Biochemist: How does the starting design, a 90-residue minibinder, sit on its target, a plasmid stabilization protein from Bacillota?

Target: MEYQVKLTDYAVEQLQEIVSYISNVLQSPETARRWLERVKLEISSLRTMPNRYPLTPEEPWRSEGIHKMPVENFLVYYCINESQRIVWVTVVVYGRRDQLQALRNMPKDQG

Starting design: EKLLSKEEAEEELERLIIFMHVVKNDHVESGDPEATEKFDAIADRAFARLGRVSNGHISDERLERVKERLIREFRRELRRYRRRQRRRNR

Structure prediction before any mutation:
């Protein structure tokens, strides 16, 4: 049984920032495109068995049900609404020093 | 002109290095430790250039010059790597 996978506006903004930086600052637009395609595939894989990645160890987010999926050098955080069968991707973090701030600032859904 | 703490400047530099790794990994074979060491040395030099700050603060103009140098060295090394790979593949 599949879940619907949705991204918050905040998560979309993070992806757009990464793509823009690789494309424009590093002048590598084809790399950015290929990277985004790989990330989108990994995110869409959460349609099935989204519990396969562990909860993040940090509280209160662990107790709030926030999962952490590593994708290359990035971390994708998400939560699962089991009753509605929705996976919400809440933030994409690209620096390990920024993990706690991103967790504090992310919305958990848009609805 | 904005002044940054050393910690803020290092975070900006680390962010650039993370994105540079995305580009490197798209072009450089993962099983090539000599190439990896060369790219790592580029990052180390950028941190060394940043670490020579007075008063624990750095201007955003100086940070941008360090970042620009890092990008130039990265592109140069990537071009060198591609030339080596072409010679091996011929």
């Amino acid at each position: 049984m599949e879940y619907q996978v949705k991204l918050t506006d905040y998560a979309v903004e993070q992806l757009q920032e990464i793509v823009s930086y690789i494309s424009n600052v590093l002048q590598s637009p084809e790399t950015a495109r290929r990277w985004l395609e790989r990330v989108k595939l990994e995110i869409s894989s959460l349609r099935t068995m989204p519990n396969r990645y562990p909860l993040t160890p940090e509280e209160p987010w662990r107790s709030e049900g926030i999962h952490k999926m590593p994708v290359e050098n990035f971390l994708v955080y998400y939560c699962i609404n089991e009753s509605q069968r929705i996976v919400w991707v809440t933030v994409v973090v690209y620096g390990r020093r920024d993990q706690l701030q991103a967790l504090r600032n992310m919305p958990k859904d848009q609805g | 002109e904005k002044l940054l703490s050393k910690e803020e400047a290092e975070e900006e530099l680390e962010r650039l290095i993370i994105f540079m790794h995305v580009v490197k990994n798209d072009h450089v074979e993962s099983g090539d430790p000599e190439a990896t060491e060369k790219f790592d040395a580029i990052a180390d030099r950028a941190f060394a250039r940043l670490g020579r700050v007075s008063n624990g603060h750095i201007s955003d103009e100086r940070l941008e010059r360090v970042k620009e140098r890092l990008i130039r060295e990265f592109r140069r090394e990537l071009r060198r790597y591609r030339r080596r790979q072409r010679r091996r593949n011929r």

Structural biologist: All the structures and binding effects here are computed, not measured. Helix 1 supplies most of the interface. Its L16, I18, F19, M20, V22 and V23 cover a largely hydrophobic patch including target Y21, I22, L26, W35, F74 and Y94. Binder E14, R15 and D26 form salt bridges with target R97, E17 and R34, respectively. From helix 3, I71 and R75 reach target residues V25 to Q27.

Biochemist: What does the first trial, I18V in the binder, do?

Structural biologist: The predicted effect is neutral, so the starting design stays. Valine is one carbon smaller but rests against target F74 and Y94, as isoleucine does.

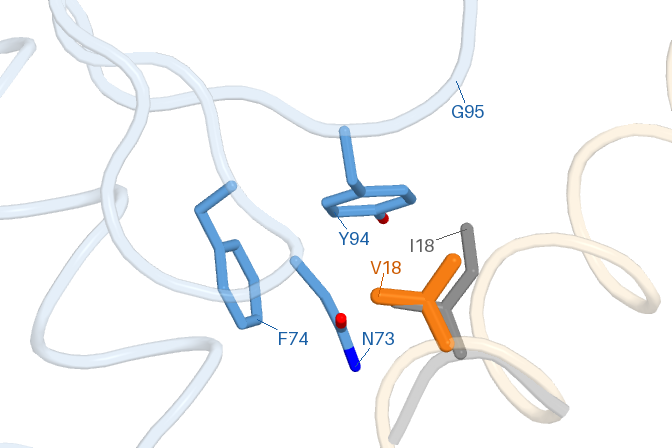
I18V near target F74 and Y94, with the old side chain gray, the new one orange and target residues blue. Here and below, any dashes link polar atoms that lie close in one sampled model; the discussion ignores those that don't recur across predictions.

Biochemist: And E10R, R15K and D26T together?

Structural biologist: They are expected to hurt badly. No reliable pose emerges. Disturbing the salt bridges to target E17 and R34 may be responsible, but the changes cannot be separated.

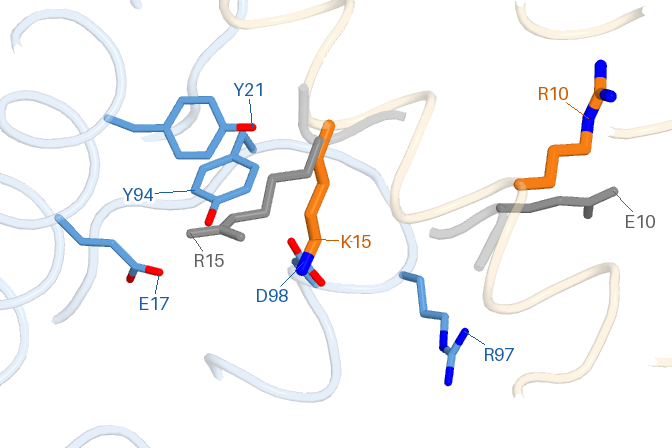
R15K and E10R with target E17, Y94 and R97.

Biochemist: What about F19M?

Structural biologist: The predicted effect is positive, and this becomes the working design. Methionine keeps the ring's contacts with target I18, Y21 and Y94 and trades F74 for I22. A flexible hydrophobic chain may fit this patch more comfortably.

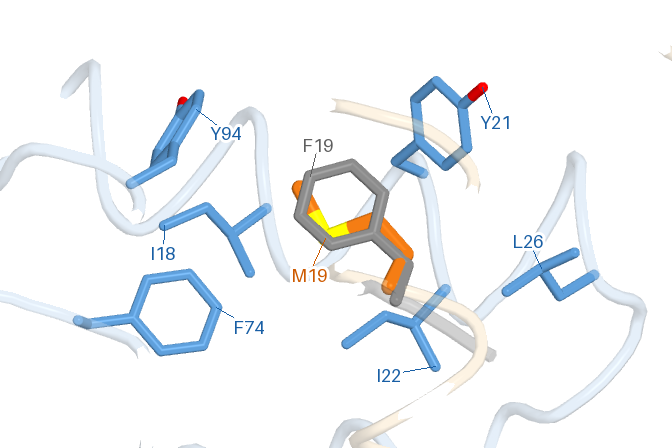
F19M among target I18, Y21, I22, F74 and Y94.

Biochemist: What happens on adding I17T, I18A and I71K?

Structural biologist: The set is expected to help, and all three are carried forward. Binder A18 gives up target F74, keeps Y94 and gains a backbone hydrogen bond to N73, perhaps because a small side chain allows a closer approach. Position 17 has no stable contact either way, and K71 lies against target L26 as isoleucine does. No single change can take the credit.

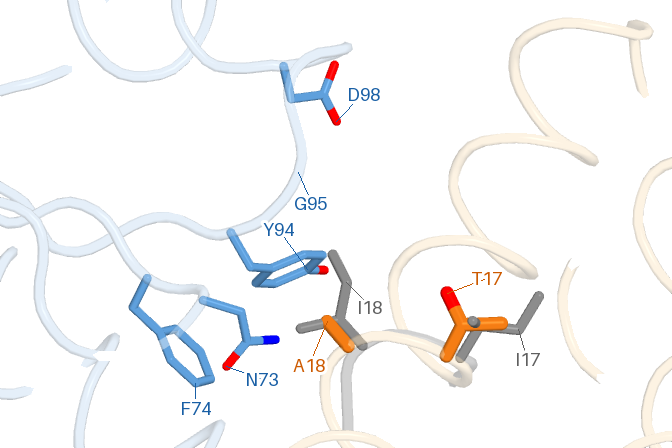
I18A and I17T with target N73, F74 and Y94.

Biochemist: How do A18L, M19V and D26L fare?

Structural biologist: Their predicted effect is strongly negative. The binder shifts, position 18 loses its hydrogen bond to target N73, and position 19 no longer reaches target I18. Binder L26 meets target W35 and makes a backbone hydrogen bond to R34, but cannot replace the salt bridge.

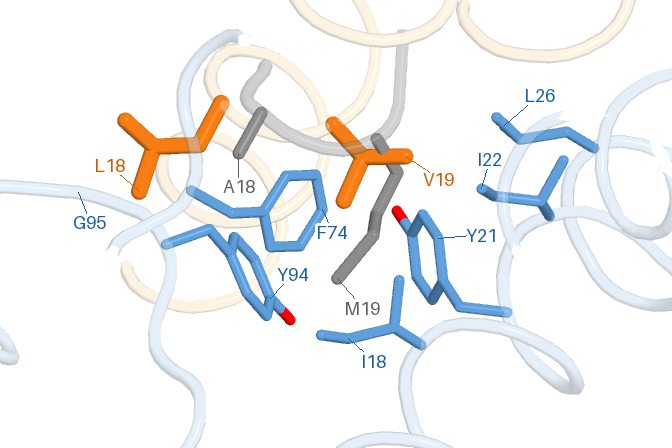
M19V and A18L with target I18, Y21, I22 and Y94.

Biochemist: And E14F, R15N and D26E?

Structural biologist: These are expected to hurt greatly, and the binder cannot be placed with confidence. In the working design, E14 lies against target G95 and R97, R15 against target Y21 and Y94, and D26 against target T31 and R34. Disruption at any of these sites could contribute.

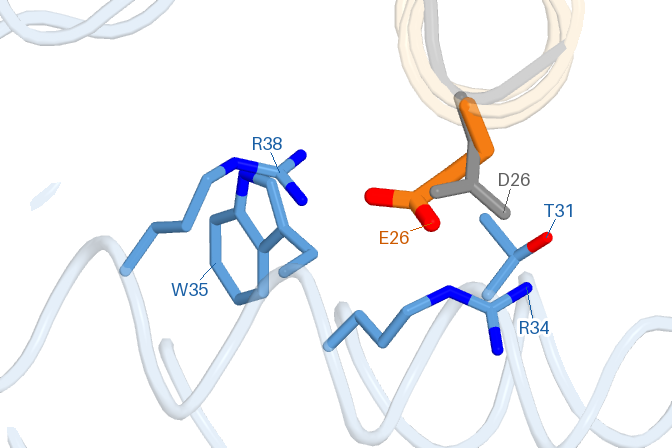
D26E, laid onto the earlier pose, with target T31 and R34.

Biochemist: What of A18K, V22W and D26Q?

Structural biologist: The predicted effect is very negative, again without a dependable pose. Tryptophan may be too large for valine's place among target I22, W35 and F74, though the trial also enlarges position 18 and removes the charge at 26.

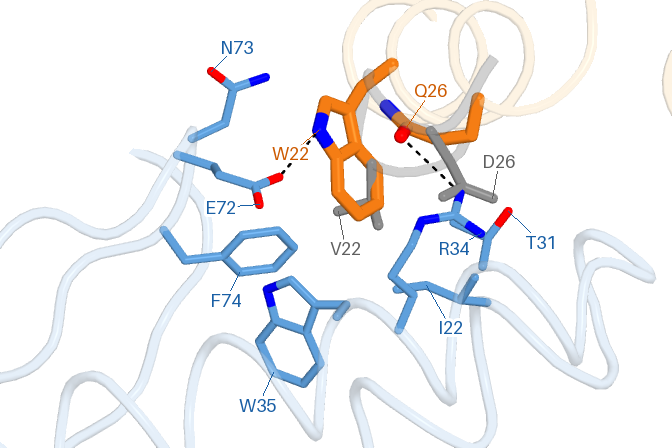
V22W and D26Q with target I22, R34, W35 and F74.

Biochemist: What does V28A do?

Structural biologist: It is expected to hurt. Neither side chain makes lasting contact with the target from this helix 1 position, so the contacts offer no explanation.

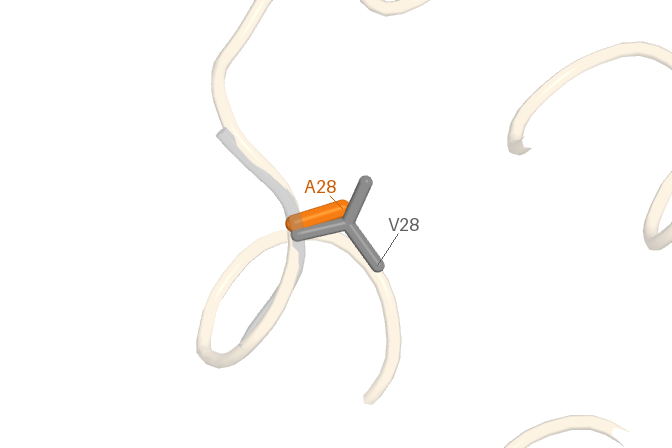
V28A, with no target residue close enough to draw.

Biochemist: And R49Q, in helix 2?

Structural biologist: Little difference is predicted, and it is not kept. Neither arginine nor glutamine consistently touches the target here.

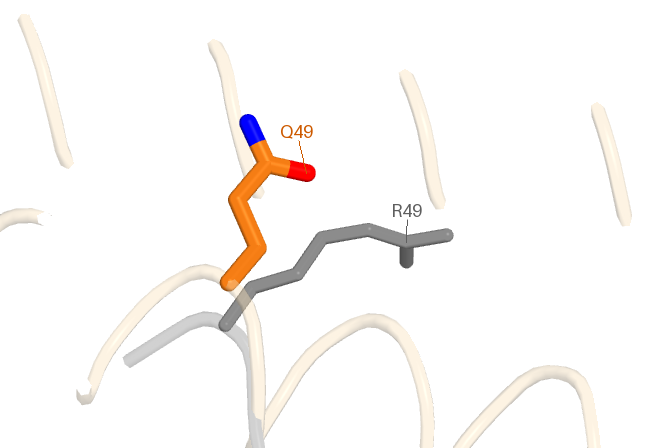
R49Q, with no target residue within drawing distance.

Biochemist: Back in helix 1, what about H27L?

Structural biologist: A negative effect is predicted. Histidine grazes target T31, and leucine only brushes T31 and R34. Elsewhere, binder R15 loses target Y21 and binder A18 loses target Y94, so the cost may be indirect.

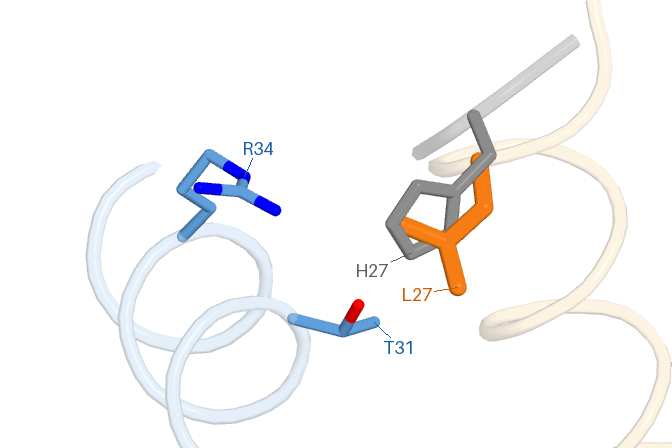
H27L beside target T31 and R34.

Biochemist: How about L16E, M20D and V23Q?

Structural biologist: Together they are expected to hurt severely. Binder L16 covers target Y21, while M20 and V23 cover target L26. Their replacements hold none of these contacts, and the binder sits differently. Charged and polar groups probably suit this greasy surface poorly.

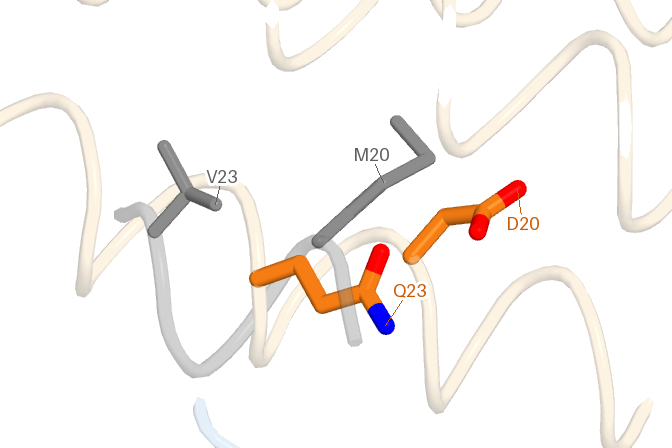
V23Q and M20D, with the old binder laid onto the new pose and no target residue near enough to draw.

Biochemist: What does D26S do alone?

Structural biologist: Its predicted effect is strongly negative. Serine keeps the hydrogen bond and packing with target T31 but loses the salt bridge to R34. That suggests the charge matters, and its loss may contribute in the earlier trials with threonine, leucine or glutamine here.

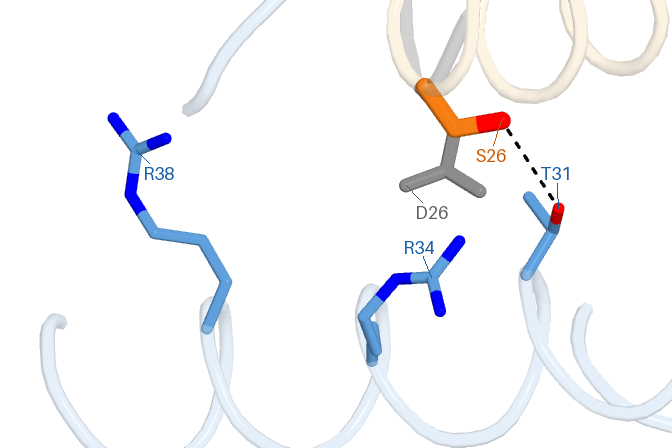
D26S with target T31, R34 and R38.

Biochemist: And H27R?

Structural biologist: It is expected to help, and it joins the working design. The local contacts do not explain why, since a light touch on target T31 gives way to a positive charge near target R34, normally a repulsion. The benefit may lie elsewhere: binder E12 now packs against and hydrogen-bonds to target Y21, and binder R49 reaches target V25.

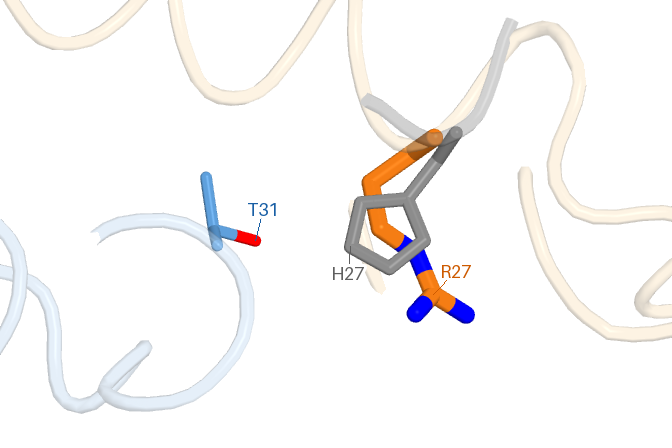
H27R beside target T31.

Biochemist: What comes of E12F, E14N and V22S?

Structural biologist: A large negative effect is predicted. Binder F12 only skims target Y21, without the hydrogen bond, and N14 leaves the target's G95 to R97 stretch for Y94. Binder S22 hydrogen-bonds to target N73 but gives up valine's hydrophobic contacts with I22, W35 and F74. Any of these losses could matter.

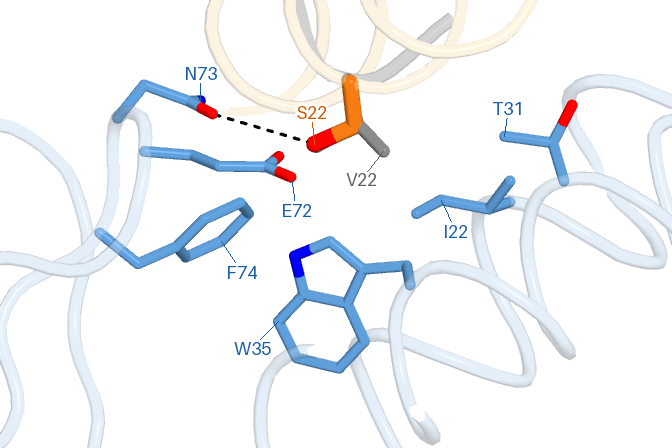
V22S with target I22, W35, N73 and F74.

Biochemist: What about L16Y?

Structural biologist: It is expected neither to help nor to hurt, so leucine stays. Tyrosine makes only slight contact with target Y21, suggesting that leucine's closer packing there is not essential.

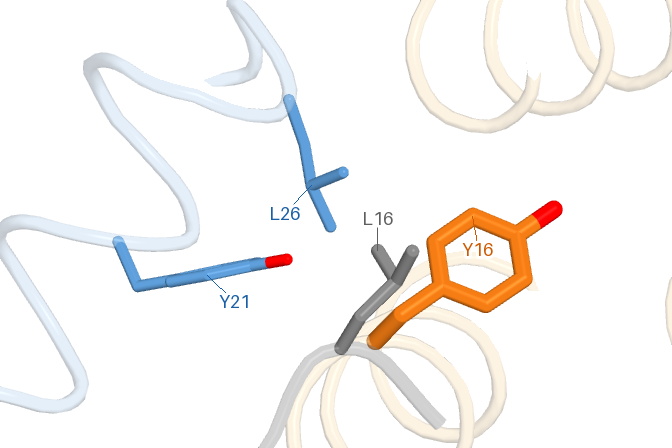
L16Y near target Y21 and L26.

Biochemist: And R49K?

Structural biologist: The predicted effect is neutral, and arginine remains. Lysine drops the contact with target V25, while binder V23 regains target L26 and R27 hydrogen-bonds to target S28, possibly compensating.

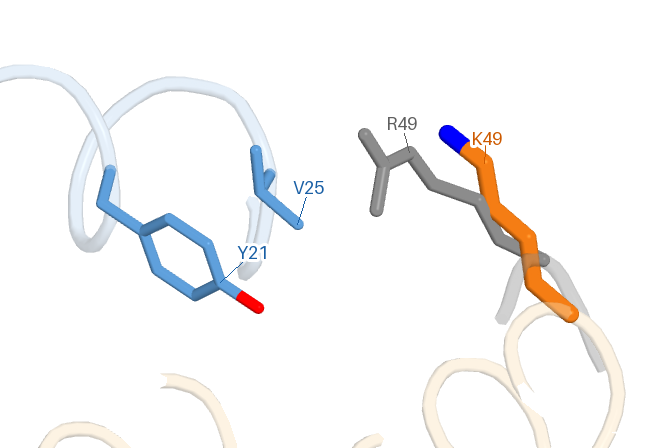
R49K with target Y21 and V25.

Biochemist: How does M19H fare?

Structural biologist: It is expected to hurt a great deal. Methionine by now touches target I18, Y21, I22, F74 and Y94, and histidine loses F74 and Y94. Since phenylalanine reaches both in the starting design, the trouble is probably histidine's polarity or shape rather than simply having a ring.

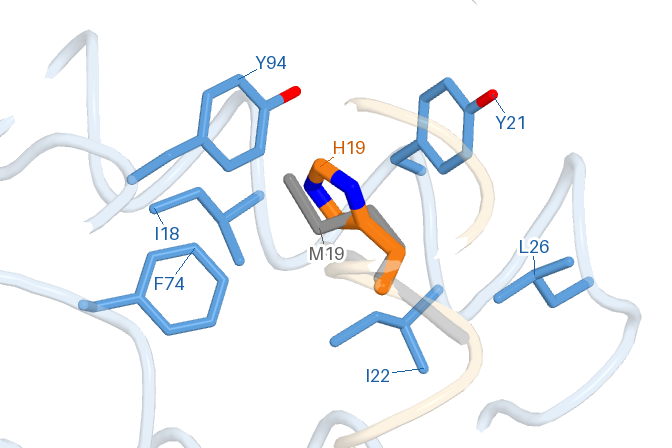
M19H among target I18, Y21, I22, F74 and Y94.

Biochemist: And E14R?

Structural biologist: The predicted effect is sharply negative. Glutamate lies against target G95 and R97 and hydrogen-bonds to the backbone of R96, whereas arginine touches Y94 instead. A positive side chain is plausibly unwelcome beside those target arginines.

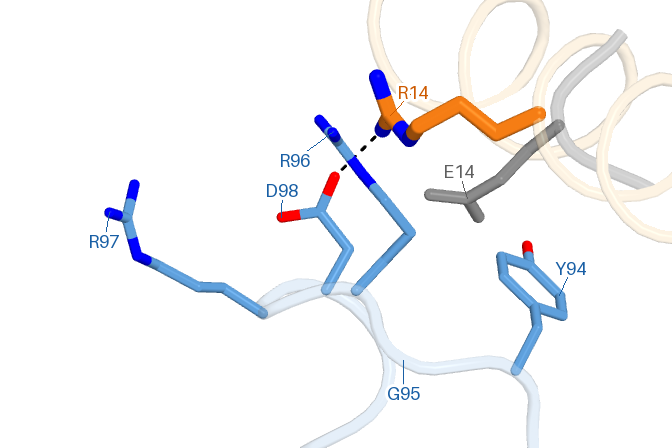
E14R with target Y94, G95, R96 and R97.

Biochemist: Which design is best overall?

Structural biologist: The one carrying I17T, I18A, F19M, H27R and I71K. Their combined predicted effect is strongly positive relative to the start, and the interface is modelled with confidence.

Final design: EKLLSKEEAEEELERLTAMMHVVKNDRVESGDPEATEKFDAIADRAFARLGRVSNGHISDERLERVKERLKREFRRELRRYRRRQRRRNR

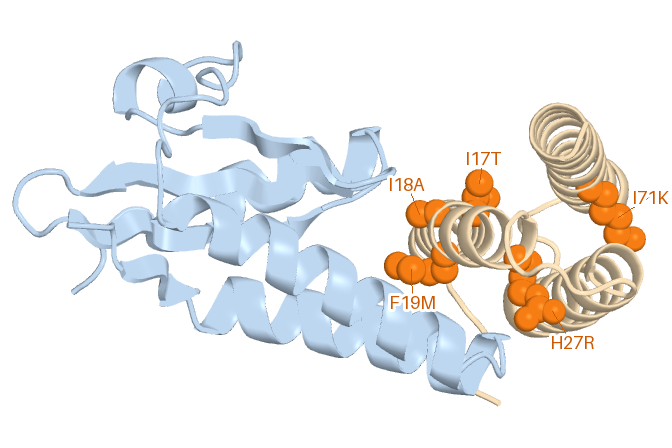
The final complex, with the target pale blue, the binder pale orange and side chains that differ from the start as orange spheres.

Biochemist: So what does this target want from a binder?

Structural biologist: The predictions favor a helix with a hydrophobic center and acidic residues on either side. Flexible M19 and compact V22 cover the patch around target I22 and F74, flanked by binder L16 on target Y21 and binder M20 on target L26. At one end, binder D26 pairs with target T31 and R34. At the other, binder E14 meets target G95 to R97, while binder E12 and R15 hydrogen-bond to target Y21 and Y94, respectively.

They also favor arginine at binder position 27 and valine over alanine at 28, for unclear reasons. Alanine at 18 is supported only as part of a group, and positions 16 and 49 allow some variation. The clearest things to avoid are removing the charge at 26, reversing it at 14 and putting polar side chains into the hydrophobic center.